# Editing a nanobody against an ankyrin repeat protein

The target is an ankyrin repeat domain-containing protein from Enterobacteriaceae.

Target sequence: MTPANDVLSKQISELAYKGQWEPLLNVLENYPSFINAASEKGYTPLHQAAWHGAKRPVIGKLLRMGADKTLATYNKLQTPLDIALEKNR

Starting nanobody, numbered sequentially like the target: QVQLQESGGGLVQPGGSLRLSCAASGSNLKILGMGWYRQAPGKQREPVAISDPDGELYYAEPVKGRFTISRDNAQNKVYLQMNSLKPEDTAVYYCWLLNEGSVPRSWGQGTQVTVSS

The predicted pose of the binder on its target:
């Protein structure tokens, strides 16, 4: 892999971590294979959207782009749904 | 291009043991993490065990103390030793691979594990 792919994955993870959905979706539309790029602890954009309580249009777009709802974070083994349920107690 | 081949499944009685293997092959392979997921009939695929990029091992609660994940870096293989198997462990077991570039991977065909008397 080239350094550009590492940079792009970190950019995507940071945008998702900060809840910056418009810039995130713009980047993913240009680089759709990164839809499931994960942070060091295994958080994908869909995990972060669940954590932030992102609105339905954002969630729907991520899913249509191929976000994999079955992926688990490494340390807690949580899917995006598990996170959404935990946050809504 | 990375290919995953799971093996080692089968039919076993409750209390029995199986060892699953997953071989990774392909060009430019740099494995950062490996793990196992499973999918029981009519259910969504769920995590079982993960070896993360830092080498830490994580297990789903239902399998803790019974399953052990290990790696053979020289052969690009990951194993799942499954002991004290229960009927609820019946599922297709899928290998999972984190390759450099952080783009999650396609799923293989899996290997069937059936625990029944």
């Amino acid at each position: 892999m080239t350094p550009a792919n590492d940079v792009l994955s970190k950019q995507i993870s940071e945008l998702a971590y900060k809840g910056q959905w418009e810039p995130l979706l713009n980047v993913l539309e240009n680089y759709p294979s990164f839809i499931n790029a994960a942070s060091e602890k295994g958080y994908t954009p869909l995990h972060q959207a669940a954590w932030h309580g992102a609105k339905r249009p954002v969630i729907g777009k991520l899913l249509r782009m191929g976000a994999d709802k079955t992926l688990a974070t490494y340390n807690k083994l949580q899917t995006p749904l598990d996170i959404a349920l935990e946050k809504n107690r | 291009q990375v290919q995953l081949q799971e093996s080692g499944g089968g039919l076993v009685q409750p209390g029995g043991s199986l060892r699953l293997s997953c071989a990774a092959s392909g060009s430019n392979l740099k494995i950062l993490g490996m793990g196992w997921y499973r999918q029981a009939p009519g259910k969504q695929r769920e995590p079982v065990a993960i070896s993360d990029p830092d080498g830490e091992l994580y297990y789903a609660e239902p399998v803790k103390g019974r399953f052990t994940i290990s790696r053979d870096n020289a052969q690009n293989k990951v194993y799942l030793q499954m002991n004290s198997l229960k009927p609820e462990d019946t599922a297709v077991y899928y290998c999972w691979l984190l390759n450099e570039g952080s783009v999650p991977r396609s799923w293989g065909q899996g290997t069937q594990v059936t625990v029944s008397s």

All structures and binding effects here are computed rather than measured, and may be mistaken.

## The CDR loops at target Asp6 and Tyr74

G33A/E100R is predicted to be advantageous over the starting nanobody. In CDR3, Glu100 puts a negative charge near target Asp6, whereas arginine forms a salt bridge with it. In CDR1, Ala33 adds a methyl group against target Tyr74, where glycine makes no steady contact. Either edit could explain the gain, and this design becomes the template, the base for further edits.

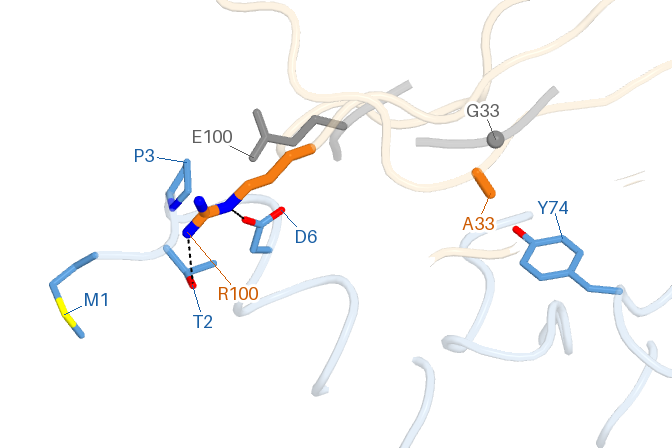
G33A/E100R near target Asp6 and Tyr74, with old side chains gray, new ones orange and target residues blue. Dashes in these pictures mark polar contacts in a single prediction; the text counts only contacts that most of the models share.

For the CDR2 edits D52L/Y58R/Y59H, the prediction is damaging. Leu52 cannot keep the aspartate's salt bridge to target Lys41. Arg58 hydrogen-bonds to the backbone of target Asn75 but leaves Tyr74, as do binder Ala33 and Pro53. His59, like the tyrosine, only grazes target Leu77. Thinner packing around Tyr74 may contribute, and the template stands.

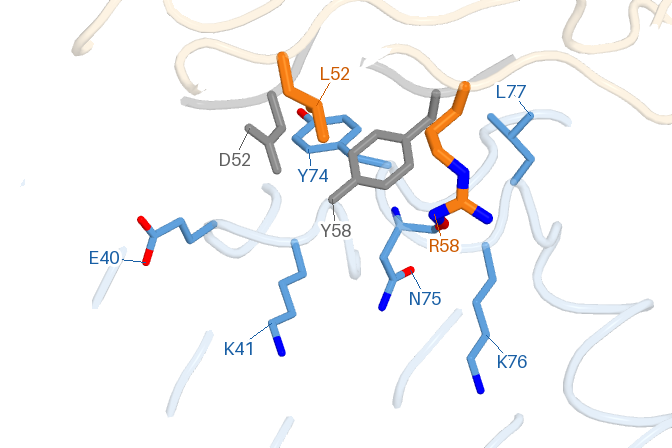
D52L and Y58R beside target Lys41, Tyr74, Asn75 and Leu77.

G101A/V103I/R105K, all in CDR3, is predicted to be severely damaging. Ala101 loses the glycine's backbone hydrogen bonds to target Asn5 and Asp6, Ile103 shifts from target Phe34 to Ala37, and Lys105 lets go of target Leu71. These chemically modest edits seem to unseat the loop together.

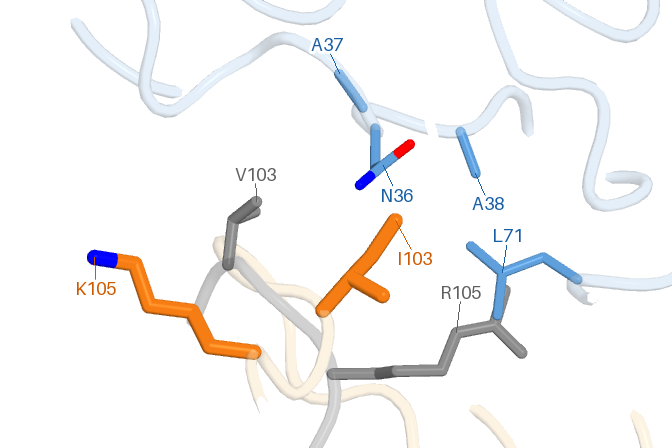
V103I and R105K near target Ala37 and Leu71, with the old binder laid onto the new pose.

Y59F/R100K comes out as damaging in the prediction. Binder position 59 still just brushes target Leu77, but Lys100 hardly reaches target Asp6 and the salt bridge disappears. That loss is the likelier cause, suggesting that positive charge alone cannot replace arginine's reach.

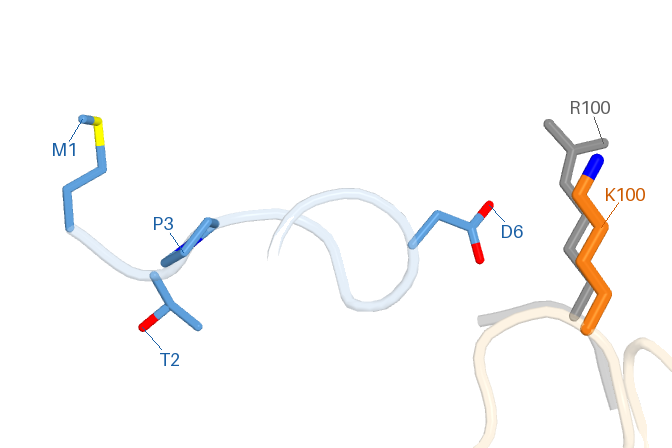
R100K beside target Pro3 and Asp6.

## CDR3 at target Phe34, CDR2 at target Tyr74

On its own, V103P is predicted to be highly damaging. The template's Val103 rests against target Phe34, but with proline the complex cannot be placed with confidence, so there are no new contacts to interpret. Proline restricts the backbone and may not suit this version of CDR3.

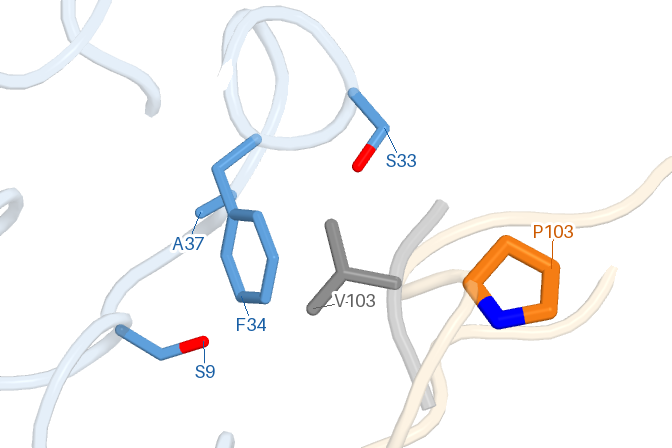
V103P near target Ser33, Phe34 and Ala37.

P53S/Y58H/R100P is expected to be very damaging. Ser53 gives up the proline's contact with target Tyr74, and Pro100 touches target Asp6 without a salt bridge. Binder Gly101 also loses its hydrogen bond to Asp6. His58 gains hydrogen bonds to the backbone of target Tyr74 and Asn75, which apparently cannot offset the other changes.

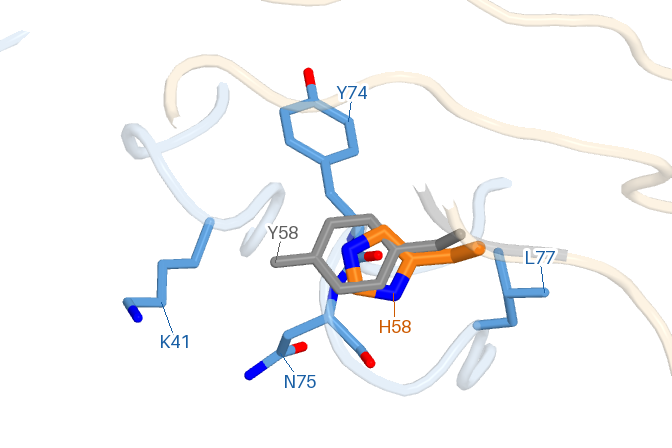
Y58H beside target Tyr74, Asn75 and Leu77.

The CDR2 edit P53Y is predicted to be damaging. Tyrosine keeps the contact with target Tyr74 and adds one with target Glu40, so the contacts do not explain the result. Proline may help shape the loop, and it stays in the template.

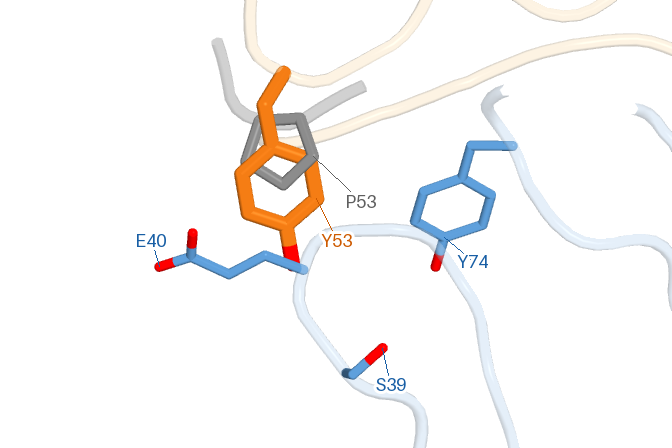
P53Y near target Glu40 and Tyr74.

## CDR3 along the target's Ser33 to Ala38 loop

L98Y is predicted to be advantageous. The binder's leucine only skims target Tyr74, while tyrosine lies against target Ala38 and hydrogen-bonds to its backbone. A long ring with a polar tip plausibly suits a small residue whose backbone is accessible. The gain comes even though binder Gly101 loses its bonds to target Asn5 and Asp6. Tyr98 joins the template.

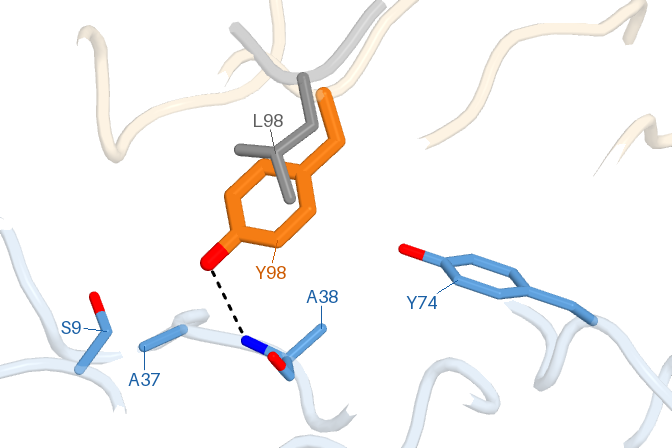
L98Y near target Ala37, Ala38 and Tyr74.

With Y58V/V103P/R105P, the predicted effect is advantageous. Val58 trades the tyrosine's contacts with target Tyr74 and Asn75 for a nonpolar one with Leu77. Pro103 settles against target Ser33 and Phe34, while Pro105 keeps the contact with target Leu71 but loses a hydrogen bond to the Asn36 backbone.

V103P is severely damaging in its earlier prediction, so its effect seems to depend on context, perhaps on binder Tyr98 or Pro105. No edit can take sole credit, and all three are carried forward.

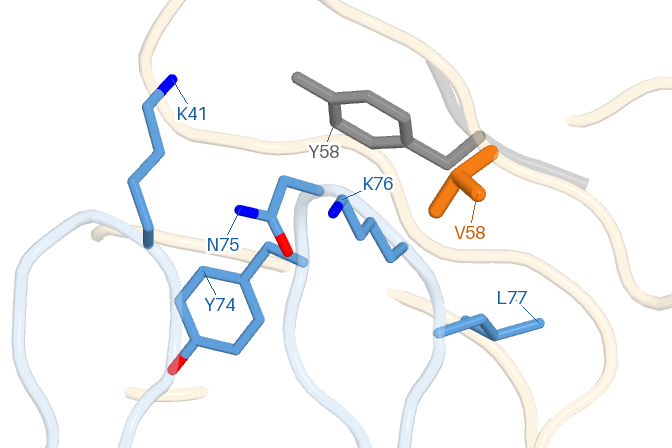
Y58V beside target Tyr74, Asn75 and Leu77.

S102L/P104G is predicted to be advantageous and becomes the template. Leu102 lightly touches target Asn5 and Ser9, little more than serine does. Gly104 gives up the proline's packing against target Phe34 and Ala37. The contacts offer no explanation, though a flexible glycine between binder Pro103 and Pro105 might ease strain.

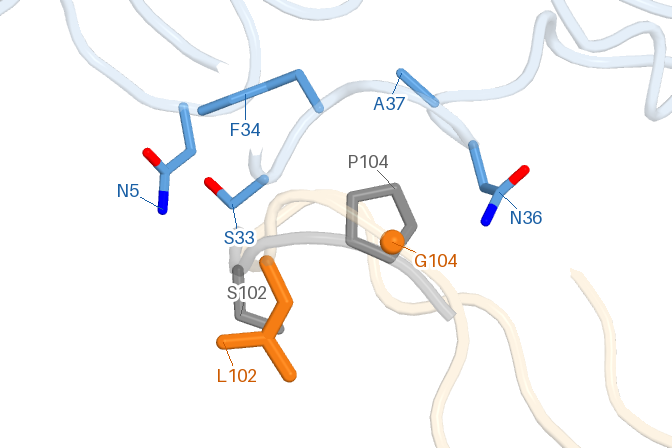
S102L/P104G near target Asn5, Phe34 and Ala37.

## CDR2 and its neighbors, facing target Lys41 and Leu77

D54N is predicted to be tolerated, with no clear change. The binder's aspartate is at the limit of contact with target Lys41, and asparagine has no steady partner. The charge seems to matter little here, and the template keeps Asp54.

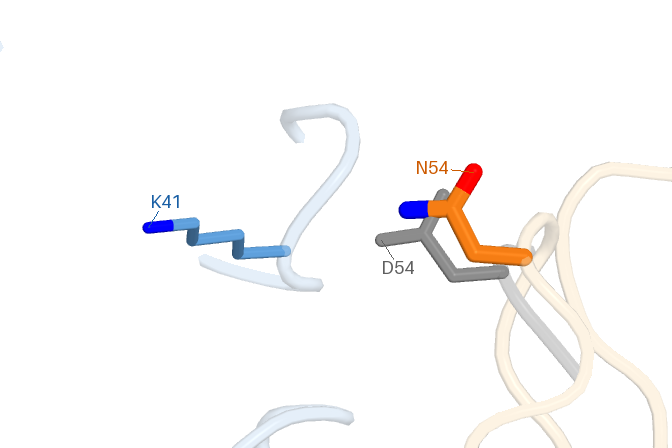
D54N near target Lys41.

The prediction for L32E/I50W/G101A is strongly damaging. In CDR1, Glu32 loses the leucine's faint contact with target Glu40, which carries the same charge. Trp50 keeps the isoleucine's contacts with target Tyr74 and Leu77 and adds Ala72, but may be too bulky. Ala101 retains the backbone bond to target Asn5, while binder Arg100 stops packing against target Asp6. The responsible edit cannot be singled out.

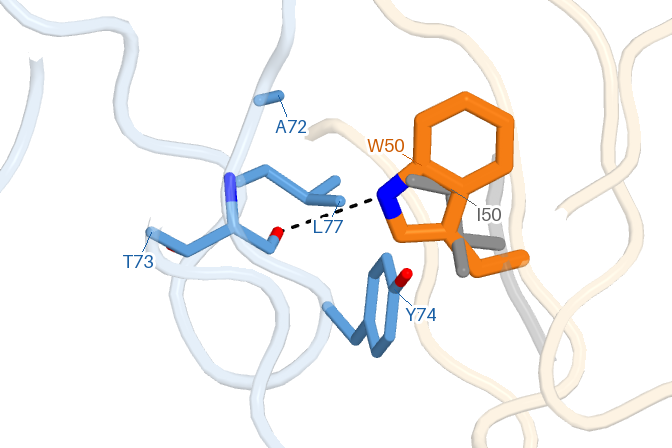
I50W beside target Ala72, Tyr74 and Leu77.

Y59F alone is expected to be tolerated, leaving the template as it is. Either ring only grazes target Leu77, so the hydroxyl seems dispensable. This supports R100K as the cause of the earlier Y59F/R100K result, although the template has since changed.

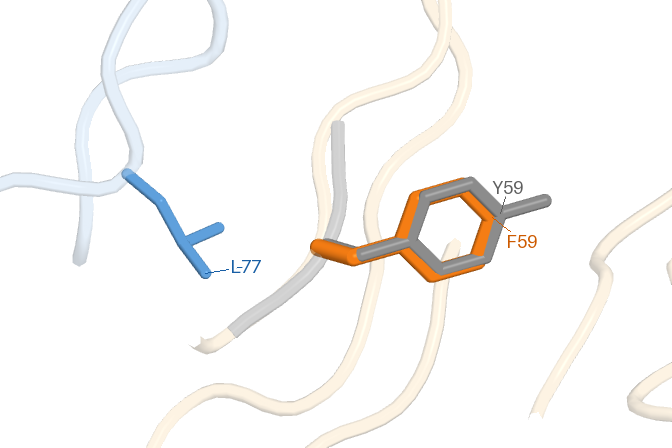
Y59F near target Leu77.

D52T is likewise predicted to be tolerated. The binder exchanges a salt bridge to target Lys41 for threonine's contact with target Tyr74. That bridge therefore looks replaceable, but with no clear gain Asp52 stays.

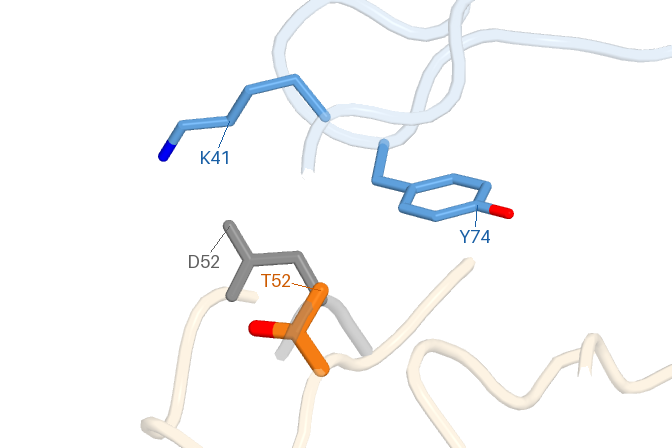
D52T beside target Lys41 and Tyr74.

## Binder positions 100, 98 and 50

R100H is tolerated in the prediction, about level with the template. Arg100 now touches target Asp6 and forms its salt bridge with Glu40, while lying near the like-charged Lys10. Histidine drops that attraction and repulsion together and hydrogen-bonds to Asp6. A well-placed polar contact thus seems as useful as a salt bridge. Arginine is retained.

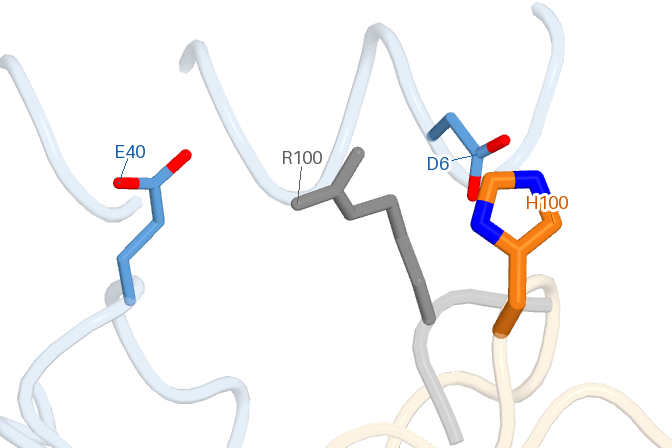
R100H near target Asp6 and Glu40.

Y98F/R100Y is predicted to be damaging. Without the hydroxyl, Phe98 loses the hydrogen bond to target Ala38 and most of its packing. Tyr100 touches target Asp6 but makes neither a salt bridge nor a hydrogen bond. Either loss could matter, and a new backbone bond from binder Pro103 to target Ala37 does not appear to compensate.

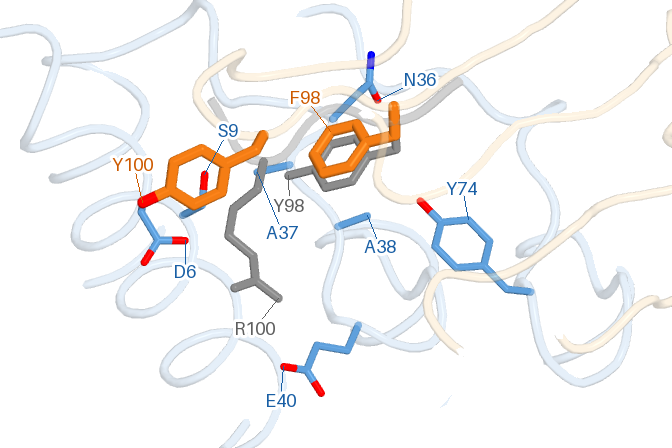
Y98F/R100Y near target Asp6, Ala37, Ala38 and Glu40.

For I50S/Y59V, the predicted outcome is severely damaging. Ser50 hydrogen-bonds to the backbone of target Tyr74 but gives up the isoleucine's packing against Tyr74 and Leu77. Framework Pro47 of the binder also loses target Leu77. Val59 remains marginal, so the stripped hydrophobic patch is the likelier cause, though the edits are not tested separately.

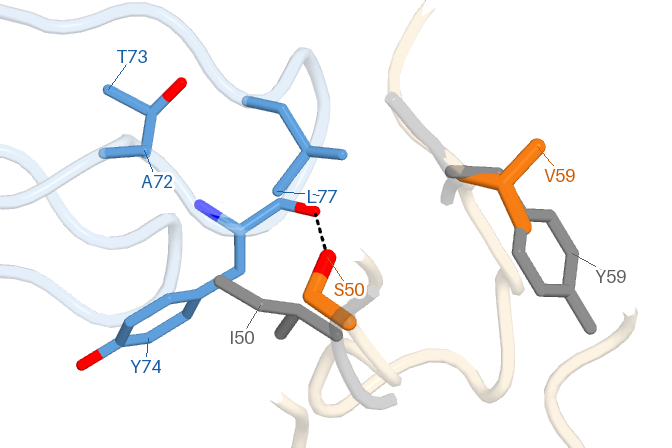
I50S/Y59V near target Tyr74 and Leu77.

## What this target wants from a binder

The best design carries G33A/Y58V/L98Y/E100R/S102L/V103P/P104G/R105P. It is predicted to be highly advantageous over the start, and its interface is modelled with confidence.

Final sequence: QVQLQESGGGLVQPGGSLRLSCAASGSNLKILAMGWYRQAPGKQREPVAISDPDGELVYAEPVKGRFTISRDNAQNKVYLQMNSLKPEDTAVYYCWLYNRGLPGPSWGQGTQVTVSS

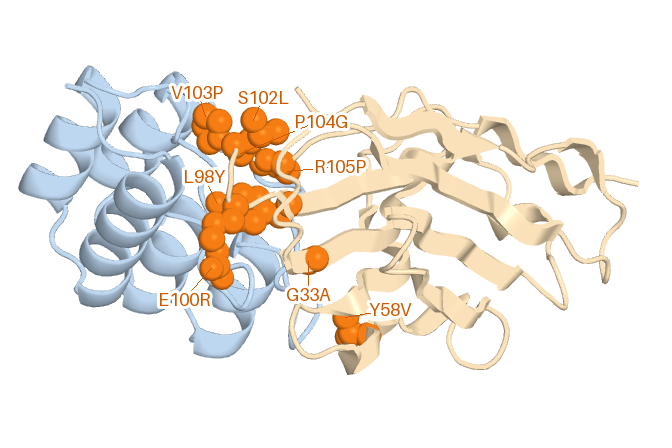
The final complex, with the target pale blue, the binder pale orange and side chains that differ from the start as orange spheres.

The predictions favor nonpolar cover for the target's Leu71 to Leu77 loop. Binder Ala33, Ile50, Pro53 and Trp96 meet target Tyr74, while binder Pro47, Ile50 and Val58 meet Leu77. Binder Tyr37, Pro105 and Trp107 cover target Leu71, and framework Arg45 forms a salt bridge with target Asp68. The framework contacts are not tested by any edit.

In CDR3, they favor a tyrosine at 98 that can bond to the target backbone near Ala38, and arginine or histidine at 100 making a polar contact with target Asp6 or Glu40. Gly101 followed by Leu102, Pro103, Gly104 and Pro105 is the favored run, best treated as a unit that places Pro103 against target Phe34. Binder positions 52, 54 and 59 accept the conservative or small replacements tried singly.

The predictions argue against tyrosine at binder position 53 and against proline at 103 in the original CDR3. Combined edits also suggest avoiding serine or tryptophan at 50, phenylalanine at 98, alanine at 101, and an acid or a side chain that makes no polar contact at 100.